A surface rich in lysine and arginine, but interrupted by aromatic rings, poses a mixed chemical problem. A binder has to cover the nonpolar patches while leaving the neighboring charges either paired or in water. The resolvase HTH domain-containing protein from Porphyromonas presented such a site to a 78-residue minibinder.

Target sequence: MISHGRRGTHKRYLCKNCGSSFTGKRHISKEQIWDLYQSGLPQAKIAEALGVSPSTIKRRLQEVSVDFKTPILSDGVIHIDETYWGRNQGLIVALDDKSGCVLYREWISHESKVDYATSLKKIEEGGYKILAVVTDGGVGLDVALKHFPTQMCQYHFIAIVRRKLTLRPKLPASQELLALAMSVGKMSHITFCSQLKKWETKWDTFLKEKTINDENGKWQYTHKSLRSAHFSFRQYLPTLFTYEEHPDIQIPKTNNAIEGLFTALKSRLRAHNGMSQAHKKRFVDGFFRHRDIAQFTSKKEEGQ

Starting binder: MLTDDEQDEIIEKAIEAFLRHKADSESGRIIRDLNGKPVTAEIIENQATPVEIDGELYLEFDSDGETRRVRLSDVLKQ

In silico complex, binder last:
Amino acid sequence: MISHGRRGTHKRYLCKNCGSSFTGKRHISKEQIWDLYQSGLPQAKIAEALGVSPSTIKRRLQEVSVDFKTPILSDGVIHIDETYWGRNQGLIVALDDKSGCVLYREWISHESKVDYATSLKKIEEGGYKILAVVTDGGVGLDVALKHFPTQMCQYHFIAIVRRKLTLRPKLPASQELLALAMSVGKMSHITFCSQLKKWETKWDTFLKEKTINDENGKWQYTHKSLRSAHFSFRQYLPTLFTYEEHPDIQIPKTNNAIEGLFTALKSRLRAHNGMSQAHKKRFVDGFFRHRDIAQFTSKKEEGQ
Amino acid sequence: MLTDDEQDEIIEKAIEAFLRHKADSESGRIIRDLNGKPVTAEIIENQATPVEIDGELYLEFDSDGETRRVRLSDVLKQ
Repeated sequence: MISHGRRGTHKRYLCKNCGSSFTGKRHISKEQIWDLYQSGLPQAKIAEALGVSPSTIKRRLQEVSVDFKTPILSDGVIHIDETYWGRNQGLIVALDDKSGCVLYREWISHESKVDYATSLKKIEEGGYKILAVVTDGGVGLDVALKHFPTQMCQYHFIAIVRRKLTLRPKLPASQELLALAMSVGKMSHITFCSQLKKWETKWDTFLKEKTINDENGKWQYTHKSLRSAHFSFRQYLPTLFTYEEHPDIQIPKTNNAIEGLFTALKSRLRAHNGMSQAHKKRFVDGFFRHRDIAQFTSKKEEGQ
Repeated sequence: MLTDDEQDEIIEKAIEAFLRHKADSESGRIIRDLNGKPVTAEIIENQATPVEIDGELYLEFDSDGETRRVRLSDVLKQ
């Protein structure tokens, strides 16, 4: 760490190997170029902004290394979910909650389903003990998660109920049920169950109202969306308050970390449409370079 | 003919069975309609109703422009 005169930021850095006599600007790092590229800038714009040739940018992008320091992890709470950006292109990702490290990721497609149970098994075979799982209630959860404490993301639960009832429901029963869903993060399990039971008792007769088609005598329940939203409460209630049952492992109420990760990834992929599959895989690997765990380790066993 | 109370009881039993099937994923059992298509939350979201045909009870619902049926015994079987 050597400083040289003010203008000399760099008139010169003292480095025997690079010979960098920087007239004005510092040496442009591969990481800086990669970060700009992943933010969506075309290579030509990066070259222009940094004052180098486009071939220099292309070469630097081809030289990117994914050698990052990651913490050694033995256990924790994970988020696991899948995301897609093409018909046959997607990822399943498992993320350690506290560190943000990616414990597992696998390429998936709509035609090659990845069993969540298999993914969790591989994580534990790598030496990481799963203390609990946070998820958005996706398909396959029941199969994968029976052996683990599981927390349904409370924000996703609210979103499911809002989708069924709309943003501003007009029926008093729907208004009350939506308000209860939106309060899930502010209530204990016991209070939430008590409020749900109170709502069920109050609206039982209303929920059972039927509409009959005079032409054929067939009937349907009048309040379909309300009944469907109520079913969502019953479906997810066993996992909405898992964090209360395990206060010692600090299970988060939401899966925001993995949702934010997928949003960032997909935004960057859209900025670079038209990549070959090989380039896309390299781009995605580079996106994860800060997040992939270098190793689980029974070497840590050595606490020696 | 089924009374209103009987209709409601059949639907509640179906809901409870569906919730149990989801909770017991080791069963691996997939409930299928009469055409072999899997039946999931569609029983609830599409407002399945009980119907009796030739002495047997079914849950009937409309999905994607067609009427689908699943045997009630297949839903309740555990």

Nothing was measured in the laboratory: all structures and effects on binding were a model's predictions. Each trial added mutations to the baseline, the best design up to that point.

## Trial 1: Asp4Tyr/Asp24Ser

In the binder's first helix, Asp4 made a salt bridge and a backbone hydrogen bond with target Lys210, while the loop residue Asp24 had no lasting contact. The double mutant scored above the starting design and became the baseline.

Tyr4 lay against target Lys210 and Trp219, Ser24 remained free, and the binder shifted, bringing its Ile11 onto Trp219. A tyrosine ring can cover both an indole and a lysine's hydrocarbon stem, which may have outweighed the lost salt bridge, although neither mutation was tested alone.

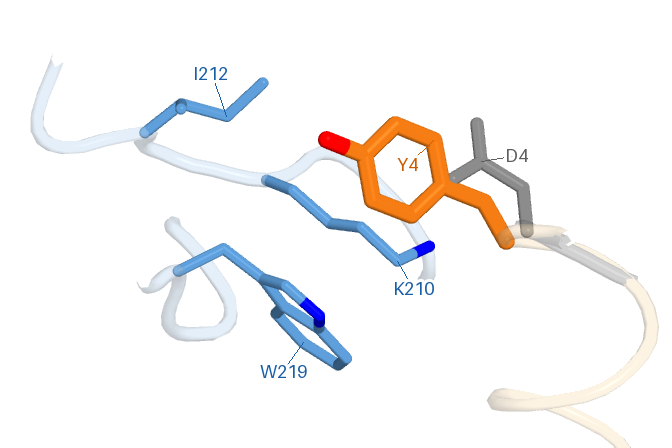
Asp4Tyr beside target Lys210, Ile212 and Trp219, with the old side chain gray, the new one orange and target residues blue. These views use one predicted model apiece and draw its polar contacts as dashes; the description keeps to bonds found in a majority of the models.

## Trial 2: Ile15Leu/Lys22Gln

Farther along that helix, Ile15 rested on target Phe231 and Lys22 grazed target Gln235. Together, the mutations were predicted to strengthen binding, and both were kept.

Leu15 stayed on Phe231. Gln22 reached target Leu141, hydrogen-bonded to the side chain and backbone of Gln235, and bonded through its own backbone to target Lys146. A neutral amide may have suited this lysine-bearing patch, though leucine's shape could also have contributed.

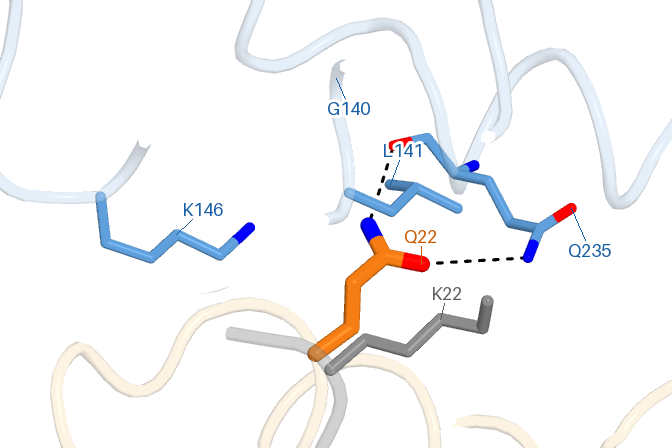
Lys22Gln with target Leu141, Lys146 and Gln235.

## Trial 3: Glu12Arg/Glu45Trp

Binder Glu12 formed a salt bridge with target Arg234, and Glu45, in the second helix, lay against target Arg227, Ser228 and Phe231. The variant scored about level with the baseline and was not adopted.

Arg12 found no stable partner, whereas Trp45 contacted Arg227 and Phe231 and gained hydrogen bonds to Arg227. Either gains and losses balanced, or the salt bridge mattered little.

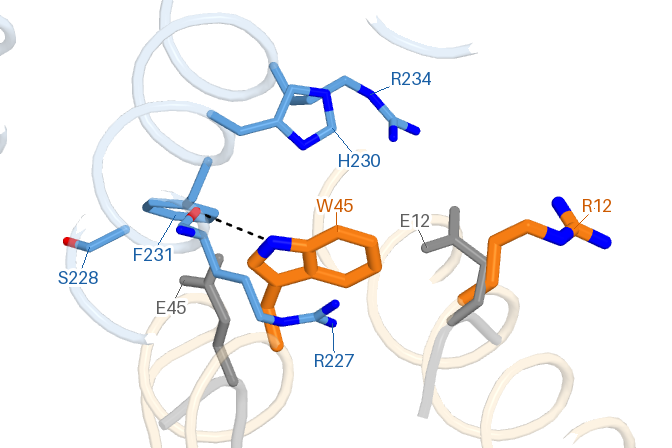
Glu45Trp and Glu12Arg near target Arg227, Phe231 and Arg234.

## Trial 4: Leu15Lys/Gln22Asn

Binder Leu15 covered target Phe231, while Gln22 engaged target Leu141, Lys146 and Gln235. The modelled interaction got weaker, so the baseline stood.

Lys15 still touched Phe231 but placed a positive charge near target Arg227. Asn22, a methylene shorter than glutamine, retained only the backbone bond to Lys146. Charge repulsion was a plausible cause, perhaps compounded by the shorter reach.

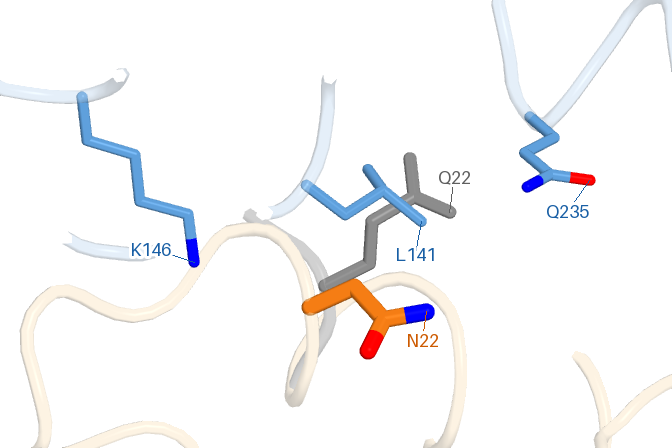
Gln22Asn with target Leu141, Lys146 and Gln235.

## Trial 5: Leu15Phe/Ser27Phe

Phenylalanine replaced both Leu15, on target Phe231, and Ser27, a loop residue that brushed target Val143. The result was inferior by the score and was discarded.

Phe15 kept the Phe231 contact, but Phe27 settled on no target residue. The binder moved, and its Gln22 lost hydrogen bonds to target Lys146 and Gln235. The added bulk may have been hard to accommodate in the previous orientation.

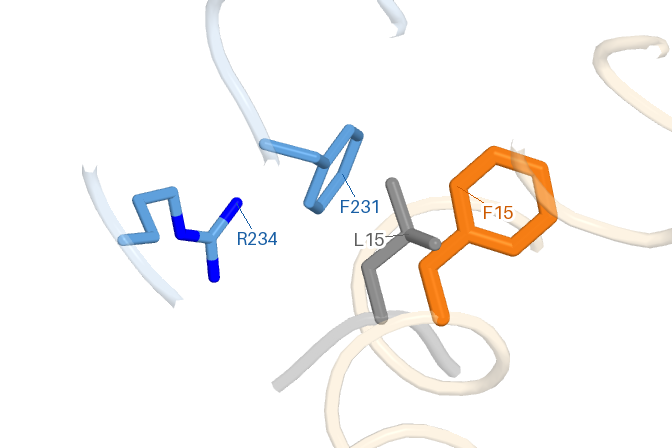
Leu15Phe beside target Phe231 and Arg234.

## Trial 6: Glu12Trp/Thr49Gly

Binder Glu12 paired with target Arg234, and Thr49, in the first strand, leaned on target Trp219. This variant scored far below the baseline and was dropped.

The model could not place the binder reliably, so no new contacts could be read. Because Glu12 had been replaced without net cost in trial 3, suspicion fell on tryptophan's bulk or on glycine, which removes side-chain packing and tends to destabilize strands.

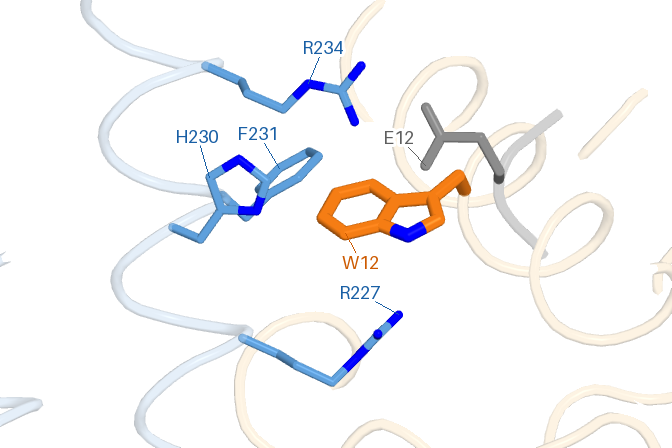
Glu12Trp with target Arg227, His230, Phe231 and Arg234.

## Trial 7: Gln22Ser/Glu45Phe

Binder Gln22 hydrogen-bonded to target Lys146 and Gln235, while Glu45 touched target Arg227, Ser228 and Phe231. Predicted binding was essentially unchanged, and the baseline was retained.

Ser22 only skimmed target Asp142, and binder Leu19 lost its packing. Phe45, however, lay on Arg227 and Phe231, with a backbone hydrogen bond to the former. As in trial 3, a nonpolar residue at position 45 may have offset losses in the first helix.

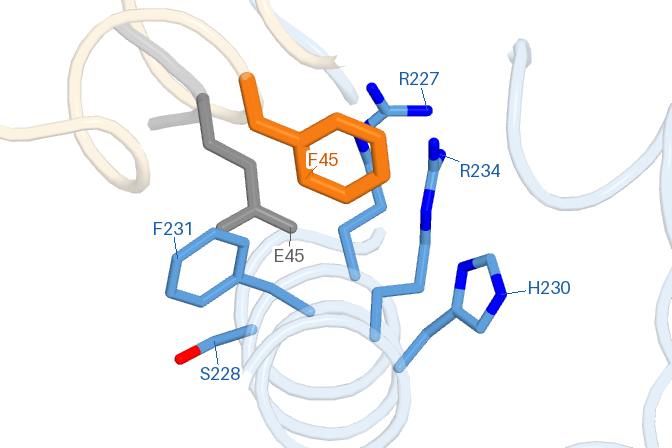
Glu45Phe near target Arg227, Ser228 and Phe231.

## Trial 8: Glu45Ile/Gln47Tyr

Both mutations fell in the second helix, where Glu45 met target Arg227, Ser228 and Phe231, and Gln47 had no consistent partner. By the model, the new design was more likely to bind, and it became the baseline.

Ile45 packed against Arg227 and Phe231 and made a backbone hydrogen bond to Arg227, while Tyr47 reached target Lys224. Binder Glu42 and Asn46 gained hydrogen bonds to Ser228, and Asn46 another to the Lys224 backbone. The helix appeared better seated, though the credit could not be divided between the mutations.

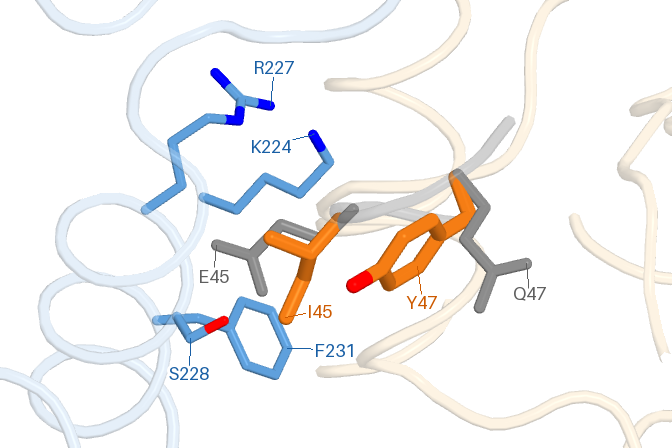
Glu45Ile and Gln47Tyr with target Lys224, Arg227, Ser228 and Phe231.

## Trial 9: Leu15Phe/Leu19Glu

Binder Leu15 and Leu19, a helical turn apart, shared target Phe231, and Leu19 also touched target Arg234 and Gln235. Replacing them was predicted to weaken binding greatly, and both leucines stayed.

Phe15 spread across target His230, Phe231 and Arg234. Glu19 left Phe231 and formed a salt bridge with Arg234, but binder Glu12 lost its own. The design had apparently given up nonpolar packing at position 19 merely to exchange one ion pair for another.

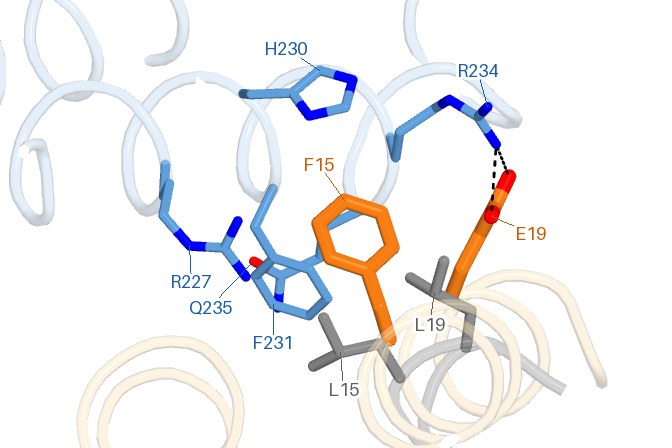
Leu15Phe and Leu19Glu among target His230, Phe231, Arg234 and Gln235.

## Trial 10: Asp8Asn/Ile11Phe

Binder Asp8 touched target Lys208, paired with Lys210 and hydrogen-bonded to Tyr221, while binder Ile11 sat on target Trp219 and Tyr221. By the score, the mutant was far inferior, and it was rejected.

No trustworthy arrangement of the complex emerged. Asparagine removed a negative charge beside the lysines, and phenylalanine may have crowded the aromatic patch; either could have been responsible.

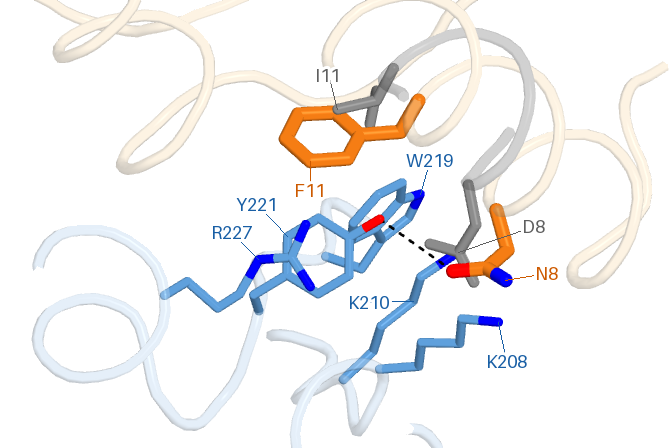
Asp8Asn and Ile11Phe with target Lys208, Lys210, Trp219 and Tyr221.

## Trial 11: Ser27Ile/Glu42Ser

Binder Ser27 lightly touched target Val143 and Lys146, and Glu42 hydrogen-bonded to target Ser228. The modelled interaction became much weaker, and neither mutation was kept.

Neither new side chain held a contact. Binder Ile45 and Asn46 also lost hydrogen bonds to target Arg227 and Lys224, respectively. Glu42 may have helped position the second helix, but a larger nonpolar residue at position 27 had also accompanied the decline in trial 5.

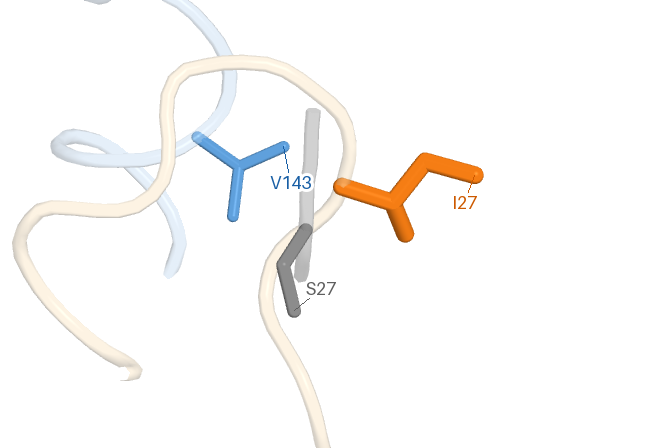
Ser27Ile near target Val143.

## Trial 12: Ala23Ile/Ile45Leu

Binder Ala23 just reached target Lys146, while Ile45 rested on target Arg227 and Phe231. The score hardly moved, leaving the baseline in place.

Ile23 made only glancing contact with target Leu145. Leu45 reproduced the isoleucine's interactions and added target Ser228, suggesting that this position tolerated either aliphatic shape.

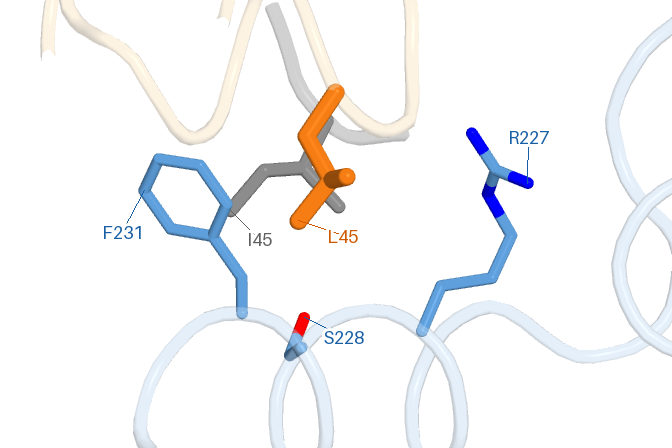
Ile45Leu with target Arg227, Ser228 and Phe231.

## Trial 13: Leu19Lys/Gln22Val

Binder Leu19 lay among target Phe231, Arg234 and Gln235, and Gln22 contacted target Lys146 and Gln235. The model rated the variant much less likely to bind, and it was set aside.

The binder shifted, with Lys19 touching only Arg234 and Val22 meeting target Gly138. As in trial 9, a charged residue at position 19 lost Phe231, which pointed to a need for nonpolar character there. Valine, a poor helix former, may have added to the cost.

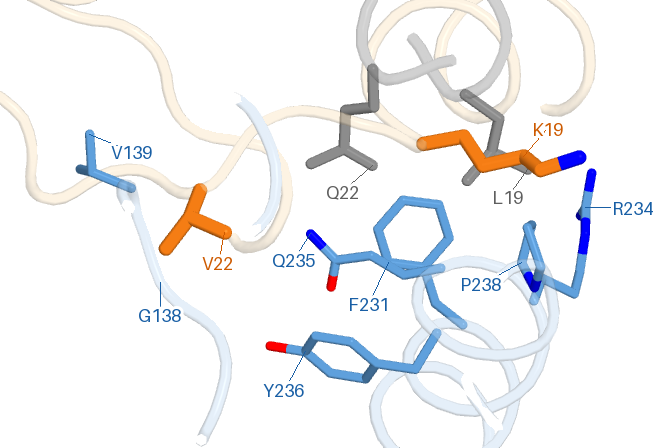
Leu19Lys and Gln22Val near target Gly138, Phe231, Arg234 and Gln235.

## Trial 14: Asn46Phe/Tyr47Phe

Binder Asn46 hydrogen-bonded to target Ser228 and the backbone of target Lys224, a residue that Tyr47 also touched. The double mutant scored about the same as the baseline and was not carried forward.

Phe46 packed against Lys224 and Ser228, while Phe47 had no persistent contact. New nonpolar packing may have compensated for the missing hydrogen bonds.

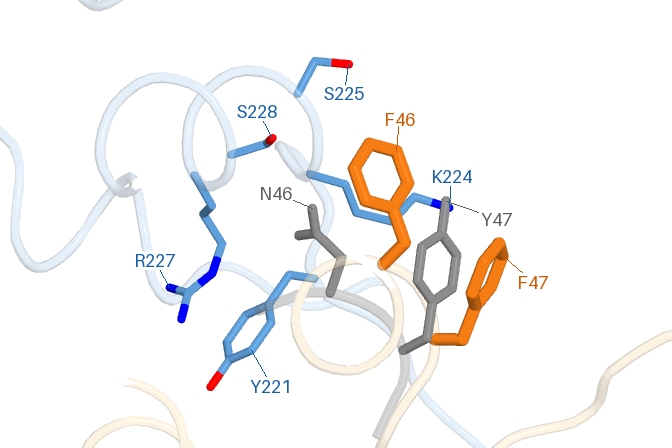
Asn46Phe and Tyr47Phe beside target Lys224, Arg227 and Ser228.

## Trial 15: Tyr4Glu/Asp8Glu

Binder Tyr4 covered target Lys210 and Trp219, and Asp8 engaged target Lys208, Lys210 and Tyr221. With glutamate at both positions, the design scored below the baseline, which was kept.

Glu8 preserved the aspartate's interactions, but Glu4 found no partner, and binder Gln7 and Ile11 came away from Trp219. Together with trial 1, this suggested that covering the tryptophan was worth more than extra negative charge.

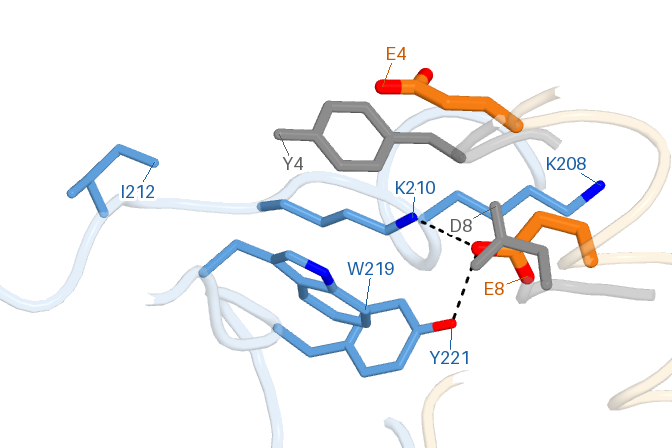
Asp8Glu and Tyr4Glu with target Lys208, Lys210, Trp219 and Tyr221.

## The resulting design

The best design came from trial 8 and carried Asp4Tyr/Ile15Leu/Lys22Gln/Asp24Ser/Glu45Ile/Gln47Tyr. It scored far above the start, and its interface was predicted with confidence.

Final binder: MLTYDEQDEIIEKALEAFLRHQASSESGRIIRDLNGKPVTAEIIINYATPVEIDGELYLEFDSDGETRRVRLSDVLKQ

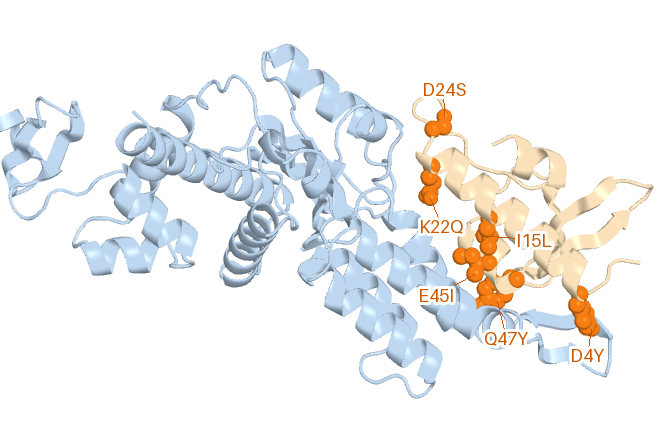
The whole final complex, with the target pale blue, the binder pale orange and side chains that differ from the start as orange spheres.

Because mutations came in pairs, preferences at single positions remained inferences. The predictions favored covering both aromatic patches of the target. Around Trp219 and Tyr221, this meant an aromatic ring at binder position 4, supported by Gln7, Ile11 and Thr49. Around target Phe231, it meant leucines at binder positions 15 and 19 and isoleucine or leucine at 45.

At the edges, the favored design placed an acid at position 8 against target Lys210, glutamine at 22 beside target Gln235, glutamate at 42 toward target Ser228, and tyrosine at 47 on target Lys224. Position 46 appeared more tolerant. Changes to avoid, by the model, were lysine or phenylalanine at 15, either charge at 19, large nonpolar residues at 27, and the pairs Asp8Asn/Ile11Phe and Glu12Trp/Thr49Gly. Even on this positively charged surface, the predictions favored keeping well-fitted nonpolar contacts over trading them for additional acids.